Shaping a minibinder against a LuxR family regulator

The starting design is a 69-residue minibinder set against a LuxR family transcriptional regulator from Escherichia alba, possibly just one domain of it. All structures and binding effects described here are computed predictions, not measurements.

Target: MLNSEANTVCCFGCENKCTYSNWLTCRRRLSESQSQSPTTYCIWPATNTWLYLGVSTLIEKLSLHELRTVESKPVVFIDFSINNFEYFISDSWLWDFKDSTVIFITDSSMAPFANYWFDQMRTLEISGGIIYAEDTISQIIRKLISISSGNIIYPKNDMQRITINEFAILRLLYRGVSPKRMATFCQTSVNAIYANKSKIEKKFKCPIKRLPRAGML

Starting binder: MSDIEVVLETDDKRVEVEKGKDNKLKLTVTLEPDAEPTKEQKREIFSYLLEKYPDYSPLGARPPTIIRR

In silico complex, binder last:
């Protein structure tokens, strides 16, 4: 049960939280029966009910209550906020959503990390887009409509992002691996490890030690 | 400093909105120990924000600041 909470989504229109697998099954049944259920999208991780209700309110008020893609894929909103940081340090979480249209909603501090994961999303050929903390309501609406039409909303080319090498180092730093062992694993010098740590901390605008932690596994 | 607007106030709940920099809205929710805003109160707050602040982003990925008393 504790491990299944990592896969829990907030279902729009269903007042209960579900596993992602159960949500996909429920959505498929509703699509086949043509039921008028508002459960065509969800948000993950399921840690912020205010974001869930904000997204729900936006979709309902603007008559977007049925987000559809060209392929009729379900839509998953990813809460890319700093408080959820630990969910994204895994190197495999994104694959769980390979059958969905994936839309990132990031805060300011997580934007470089979300941009890294967006690049991975595209490498995996997962469709979707990214919504930034500074996007206005009008910009969010245009992005959602464009994604619904089958387009992909990319980060701008000049935006900062965590690099693939920086992510590998970030994972080791987060797990408490010593700089000497990191240098050995990465086949580089200790000085290079510290230089990469500094680059990562500049992009997050905080020390790695202050990134949220849920616990050790 | 931006002006702070109270968008909900009851005996046990208070929700304030502040216009931030870079088109952001900041919500602060002050609650008595056992209080939570209802689903309907949250929906009414967001409906208001969507209409009054179309040039701001109320859907930033950060949750409201929660102050529990």
């Amino acid at each position: 049960m504790l491990n299944s909470e990592a896969n829990t989504v907030c279902c729009f229109g269903c007042e209960n939280k579900c596993t992602y697998s159960n949500w996909l099954t429920c959505r498929r049944r509703l699509s086949e029966s043509q039921s008028q259920s508002p459960t065509t999208y969800c948000i993950w991780p399921a840690t912020n009910t205010w974001l869930y209700l904000g997204v729900s309110t936006l979709i309902e008020k603007l008559s977007l209550h049925e987000l559809r893609t060209v392929e009729s894929k379900p839509v998953v909103f990813i809460d890319f906020s700093i408080n959820n940081f630990e969910y994204f340090i895994s190197d495999s979480w994104l694959w769980d959503f390979k059958d969905s249209t994936v839309i990132f909603i990031t805060d300011s501090s997580m934007a470089p990390f979300a941009n890294y994961w967006f690049d991975q999303m595209r490498t995996l050929e997962i469709s979707g887009g990214i919504i930034y903390a500074e996007d206005t309501i009008s910009q969010i609406i245009r992005k959602l409509i464009s994604i619904s039409s089958g387009n992909i909303i990319y980060p701008k080319n000049d935006m900062q992002r965590i690099t693939i090498n920086e992510f590998a180092i970030l994972r080791l730093l987060y797990r408490g691996v010593s700089p000497k062992r990191m240098a050995t694993f990465c086949q580089t010098s200790v000085n290079a490890i510290y230089a990469n740590k500094s680059k990562i901390e500049k992009k997050f605008k905080c020390p790695i030690k202050r990134l949220p932690r849920a616990g050790m596994l | 400093m931006s002006d702070i607007e109270v968008v909900l106030e009851t005996d046990d709940k208070r929700v304030e909105v502040e216009k931030g920099k870079d088109n952001k809205l900041k919500l602060t929710v002050t609650l008595e120990p056992d209080a939570e805003p209802t689903k309907e109160q949250k929906r009414e707050i967001f409906s208001y924000l969507l209409e009054k602040y179309p040039d701001y982003s109320p859907l930033g990925a950060r949750p409201p600041t929660i102050i529990r008393r």

The binder's first helix lies along a target helix, with binder F46 against target W50, L53, G54 and T57, and binder L50 against target T57, L58, K61 and I137. Binder L27, V29, P37, K42 and P64 also gather around target W50. Binder K39, R43 and E51 form salt bridges with target E15, E60 and K61, respectively. In the binder's second helix, P58 and L59 reach target I137 and I140.

Each step changes the incumbent, meaning the best design so far. Changes always refer to binder positions.

1. Does Y56W raise binding? Prediction: it doesn't; binding is flat. In this binder loop, tyrosine only grazes target T136 and I137, and tryptophan only grazes I137. The larger ring apparently finds little to bury itself against, and the incumbent stays.

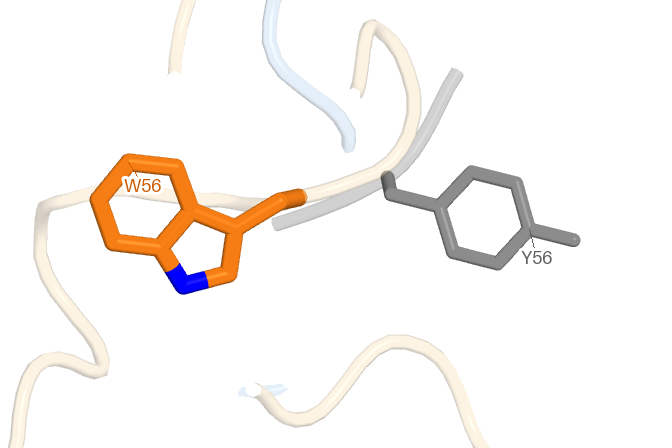
Y56W, with no target residue near enough to draw; close-ups show old side chains in gray, new ones in orange and target residues in blue. Only one of the repeated predictions is pictured each time, with dashes for its possible hydrogen bonds; a bond that most other predictions lack is treated as absent in the text.

2. Does I45S tighten or loosen the modelled complex? Prediction: it loosens it, and the change is dropped. Binder I45, in the first helix, has no steady target contact, yet with serine the binder cannot be placed reliably. The isoleucine may support the binder's own fold.

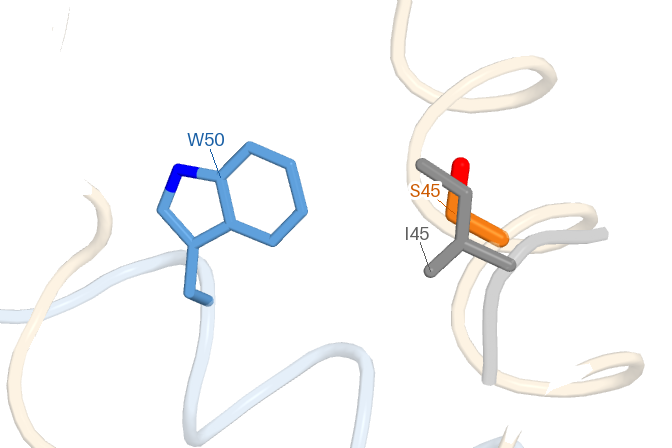
I45S, shown with target W50.

3. Would skipping L50I mean missing a better binder? Prediction: yes; it binds far better and becomes the incumbent. Isoleucine meets the same target residues as leucine: T57, L58, K61 and I137. Elsewhere, binder R62 gains a salt bridge to target D79, while binder K24 loses a hydrogen bond to target S108. The contacts hardly explain so large a gain, but isoleucine's branching near the backbone may fit this largely nonpolar patch more snugly.

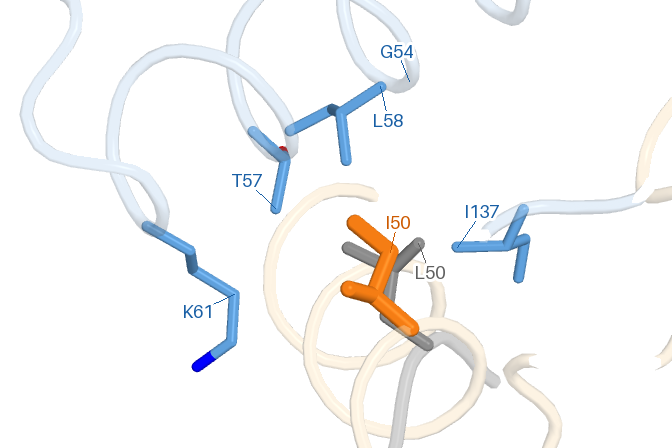
L50I among target G54, T57, L58, K61 and I137.

4. Is a colleague right that P37V/Y56K binds more poorly than the incumbent? Prediction: no, it binds more strongly, and both changes are carried forward. Both lie in binder loops. Valine rests on target W50 as proline did, and position 56 keeps its backbone hydrogen bond to target I137. These unchanged contacts leave the gain unexplained, and neither change can be credited alone.

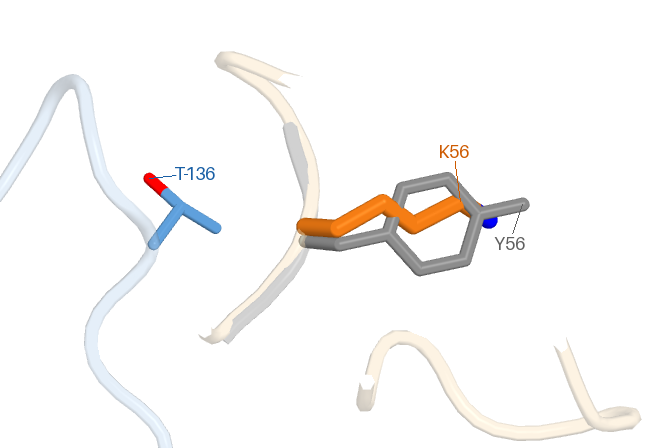
Y56K beside target T136.

5. Which way does R43K shift affinity? Prediction: neither way, so arginine stays. Lysine preserves this first-helix position's packing against target L53 and its salt bridge to target E60. Either long, positive side chain seems able to do the job.

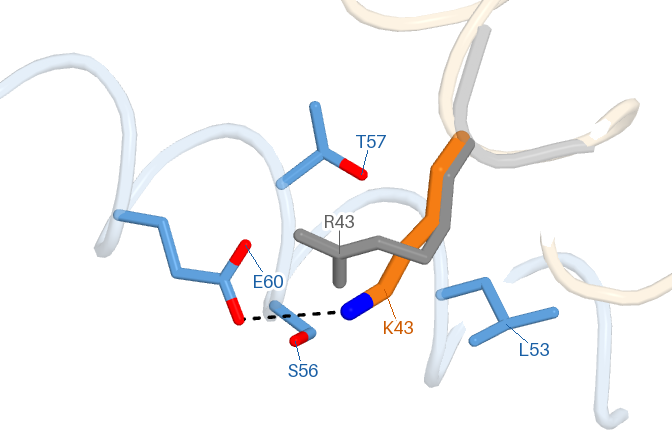
R43K with target L53, S56, T57 and E60.

6. Weaker or stronger: the binder with K39L/S57W? Prediction: much weaker, and the pair is discarded. Leucine at 39 still touches target L53 but cannot form the salt bridge to target E15. Binder S57, in a loop, hydrogen-bonds to the backbone of target A133 and D135; tryptophan instead leans on target G54 and I137. The binder shifts, also losing its bonds to target E60 and S138. The added hydrophobic bulk seems a poor trade for these polar anchors, though the blame cannot be divided.

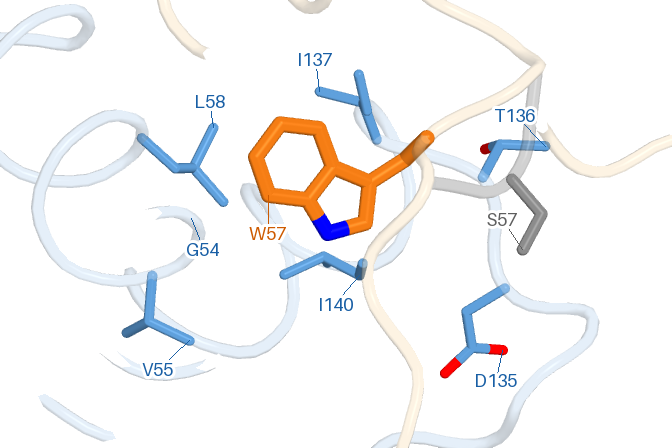
S57W near target G54, L58, D135, T136, I137 and I140.

7. Does I50S raise binding? Prediction: it doesn't; it lowers it sharply, so isoleucine stays. Serine retains only target I137, giving up T57, L58 and K61. A small polar side chain probably leaves this patch underfilled.

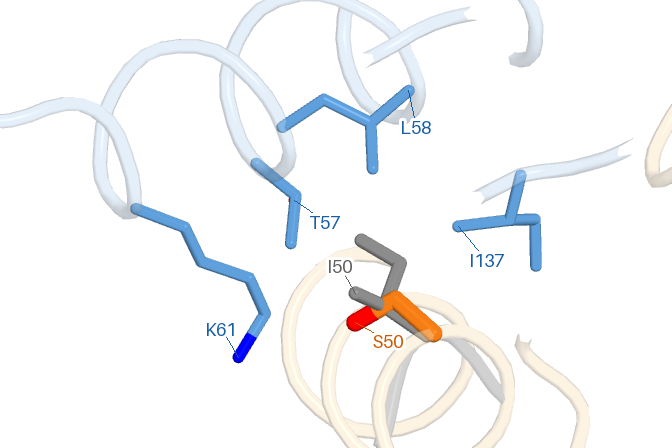
I50S with target T57, L58, K61 and I137.

8. Does P63F tighten or loosen the modelled complex? Prediction: it tightens it, giving a new incumbent. In the loop after the binder's second helix, proline merely brushes target N48, whereas phenylalanine lies against target S81. Neighbouring binder R62 trades its contacts with target I105 for hydrogen bonds to target N48 and T106. Both the ring's added surface and this local adjustment may contribute.

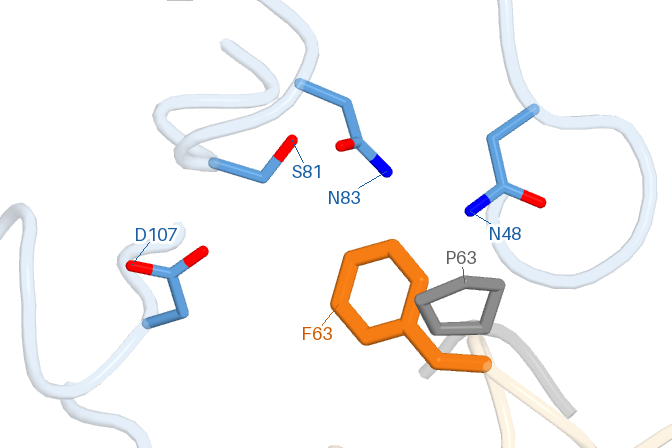
P63F with target N48, S81, N83 and D107.

9. Would leaving out I50V/E51M mean missing a better binder? Prediction: no; binding declines, so the incumbent holds. Valine, one carbon smaller, loses target T57 while keeping L58, K61 and I137. Methionine at 51 forfeits the salt bridge to target K61, and binder S47 loses its hydrogen bond to that same lysine. Thinner packing, lost polar bonds or both could be responsible.

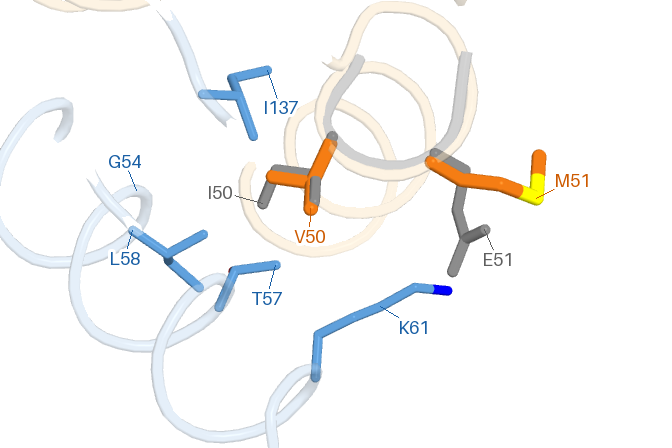
I50V/E51M with target G54, T57, L58, K61 and I137.

10. Is it true that P58G binds more poorly than the incumbent? Prediction: yes, and proline is retained. Binder P58, in the second helix, nestles against target T136, I137 and I140, while glycine only skims target D135. Binder S57 also loses its hydrogen bonds to target A133 and D135. Proline's rigid ring plausibly both fills the site and positions its neighbour.

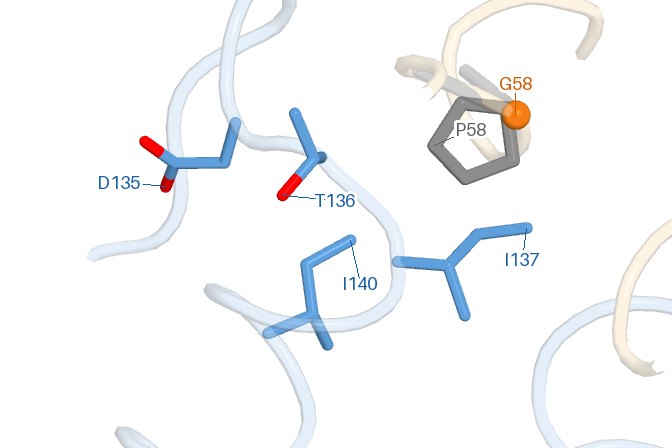
P58G with target D135, T136, I137 and I140.

11. In which direction does L27V/R62L move affinity? Prediction: neither, and the pair is not adopted. Valine in the binder's third strand no longer reaches target W50. Leucine at 62 loses the hydrogen bond to target T106, but keeps the backbone bond to target N48 and packs against target L51 and now G54. The lost contacts may be dispensable, or the new packing may offset them.

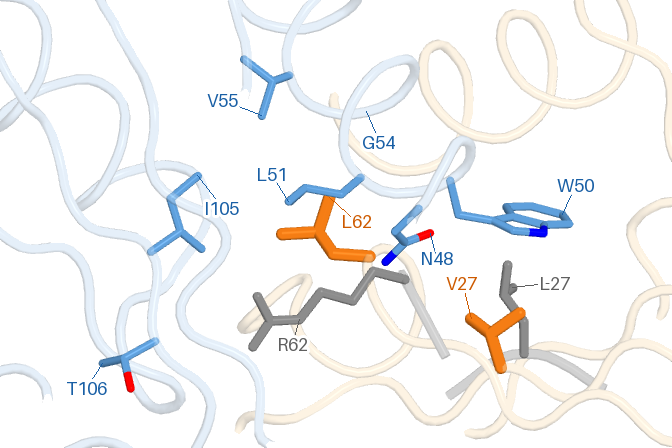
L27V/R62L with target N48, W50, L51, G54 and T106.

12. Is the binder with L27I/V37F weaker or stronger? Prediction: weaker, so neither change is kept. Isoleucine at 27 loses target W50, while phenylalanine at 37 still contacts it. Since losing that contact at 27 is tolerated in step 11, crowding by the phenylalanine is a reasonable suspect, though it is not tested alone.

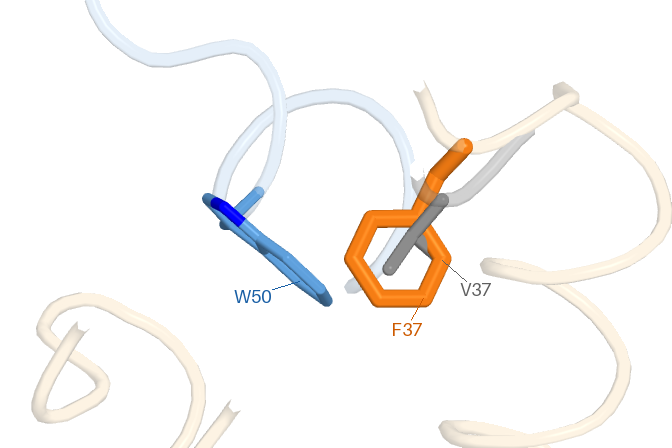
V37F beside target W50.

13. Does K39L/P58R improve binding? Prediction: no; binding falls steeply, and the incumbent stands. Beforehand, binder K39 rests on target L53 and binder P58 on target T136, I137 and I140. Afterwards, no dependable binding arrangement emerges. Losing proline may well hurt, as in step 10, but K39L could share the blame.

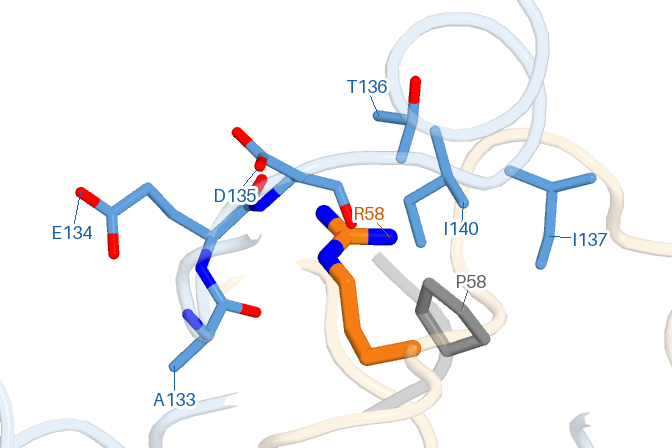
P58R with the target stretch from A133 to I137, and I140.

14. Does P58K/A61G tighten or loosen the modelled complex? Prediction: it loosens it greatly, and the pair is set aside. Lysine at 58 abandons proline's three partners for target E134. Position 61, also in the binder's second helix, has only glancing contacts as alanine or glycine. Hydrogen bonds from binder K56 to target I137 and from binder S57 to target A133 disappear. Lysine probably suits the nonpolar site poorly, and glycine may weaken the helix.

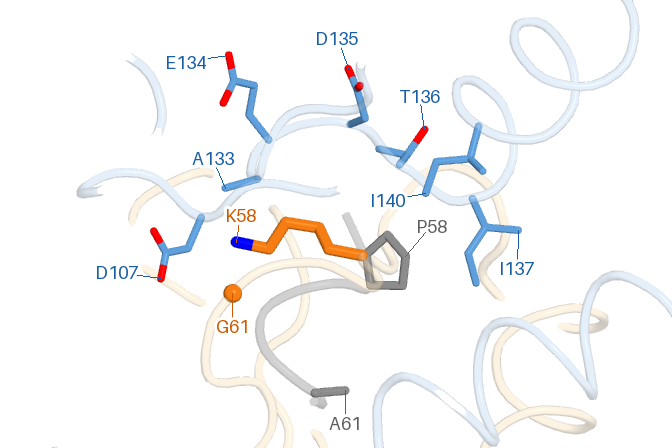
P58K/A61G with target D107, E134, T136, I137 and I140.

15. Would passing over P58F/A61K mean missing a better binder? Prediction: no, it binds less well and is dropped. Phenylalanine touches target G54 and I137 but misses T136 and I140. The lysine at binder position 61 finds no steady partner, where alanine skimmed target W50. Hydrophobicity alone does not seem to replace proline's shape, although the lysine's effect is not isolated.

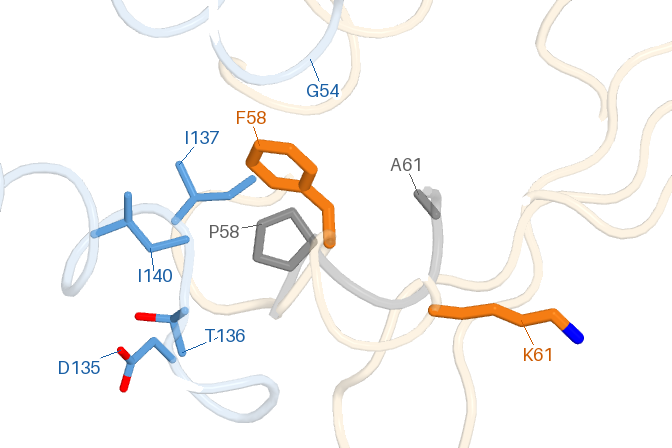
P58F/A61K with target G54, D135, T136, I137 and I140.

16. Is a colleague right to expect poorer binding from K24Q/R43K? Prediction: no, binding is comparable, and the incumbent remains. In the binder's third strand, glutamine at 24 swaps packing on target E134 for a hydrogen bond to the backbone of target A133. Lysine at 43 keeps target L53 and E60 but lacks arginine's bonds to target E15 and S56. Together with step 5, this suggests that those extra bonds matter little.

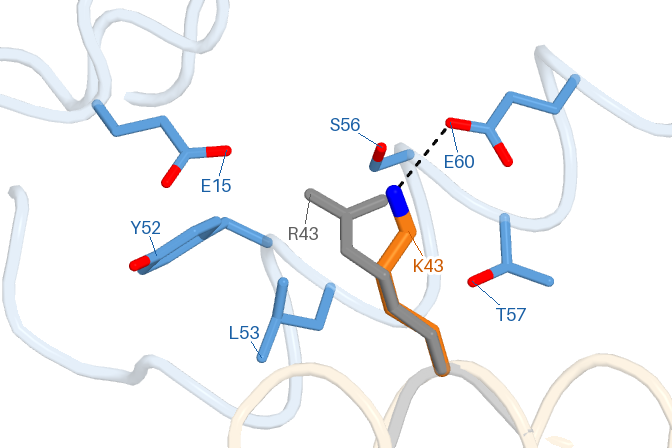
R43K with target E15, L53, S56, T57 and E60.

The best design overall comes from step 8 and carries P37V/L50I/Y56K/P63F. It is predicted to bind far better than the starting design, with a confidently modelled interface.

Final binder: MSDIEVVLETDDKRVEVEKGKDNKLKLTVTLEPDAEVTKEQKREIFSYLIEKYPDKSPLGARFPTIIRR

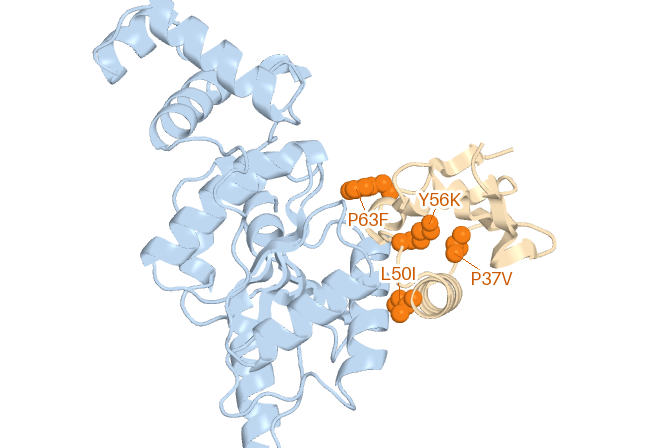
The whole final complex, with the target in pale blue, the binder in pale orange and side chains that differ from the start as orange spheres.

What does this target want from a binder? The predictions favor close nonpolar packing along its helix from W50 to K61 and against its I137 and I140. Binder F46, never varied, covers target W50, G54 and T57. Binder position 50 does best with isoleucine, 58 with proline, and 63 with phenylalanine rather than proline. Valine at binder position 37 and lysine at 56 are favored as a pair.

Around that core, the predictions favor a positive side chain at binder position 43 facing target E60, and, less certainly, keeping binder K39, E51 opposite target K61, and a small hydrogen-bonding S57 against the target's backbone. They argue against serine at binder positions 45 or 50 and against replacing P58, and they offer no support for bulky aromatics at 37 or 57.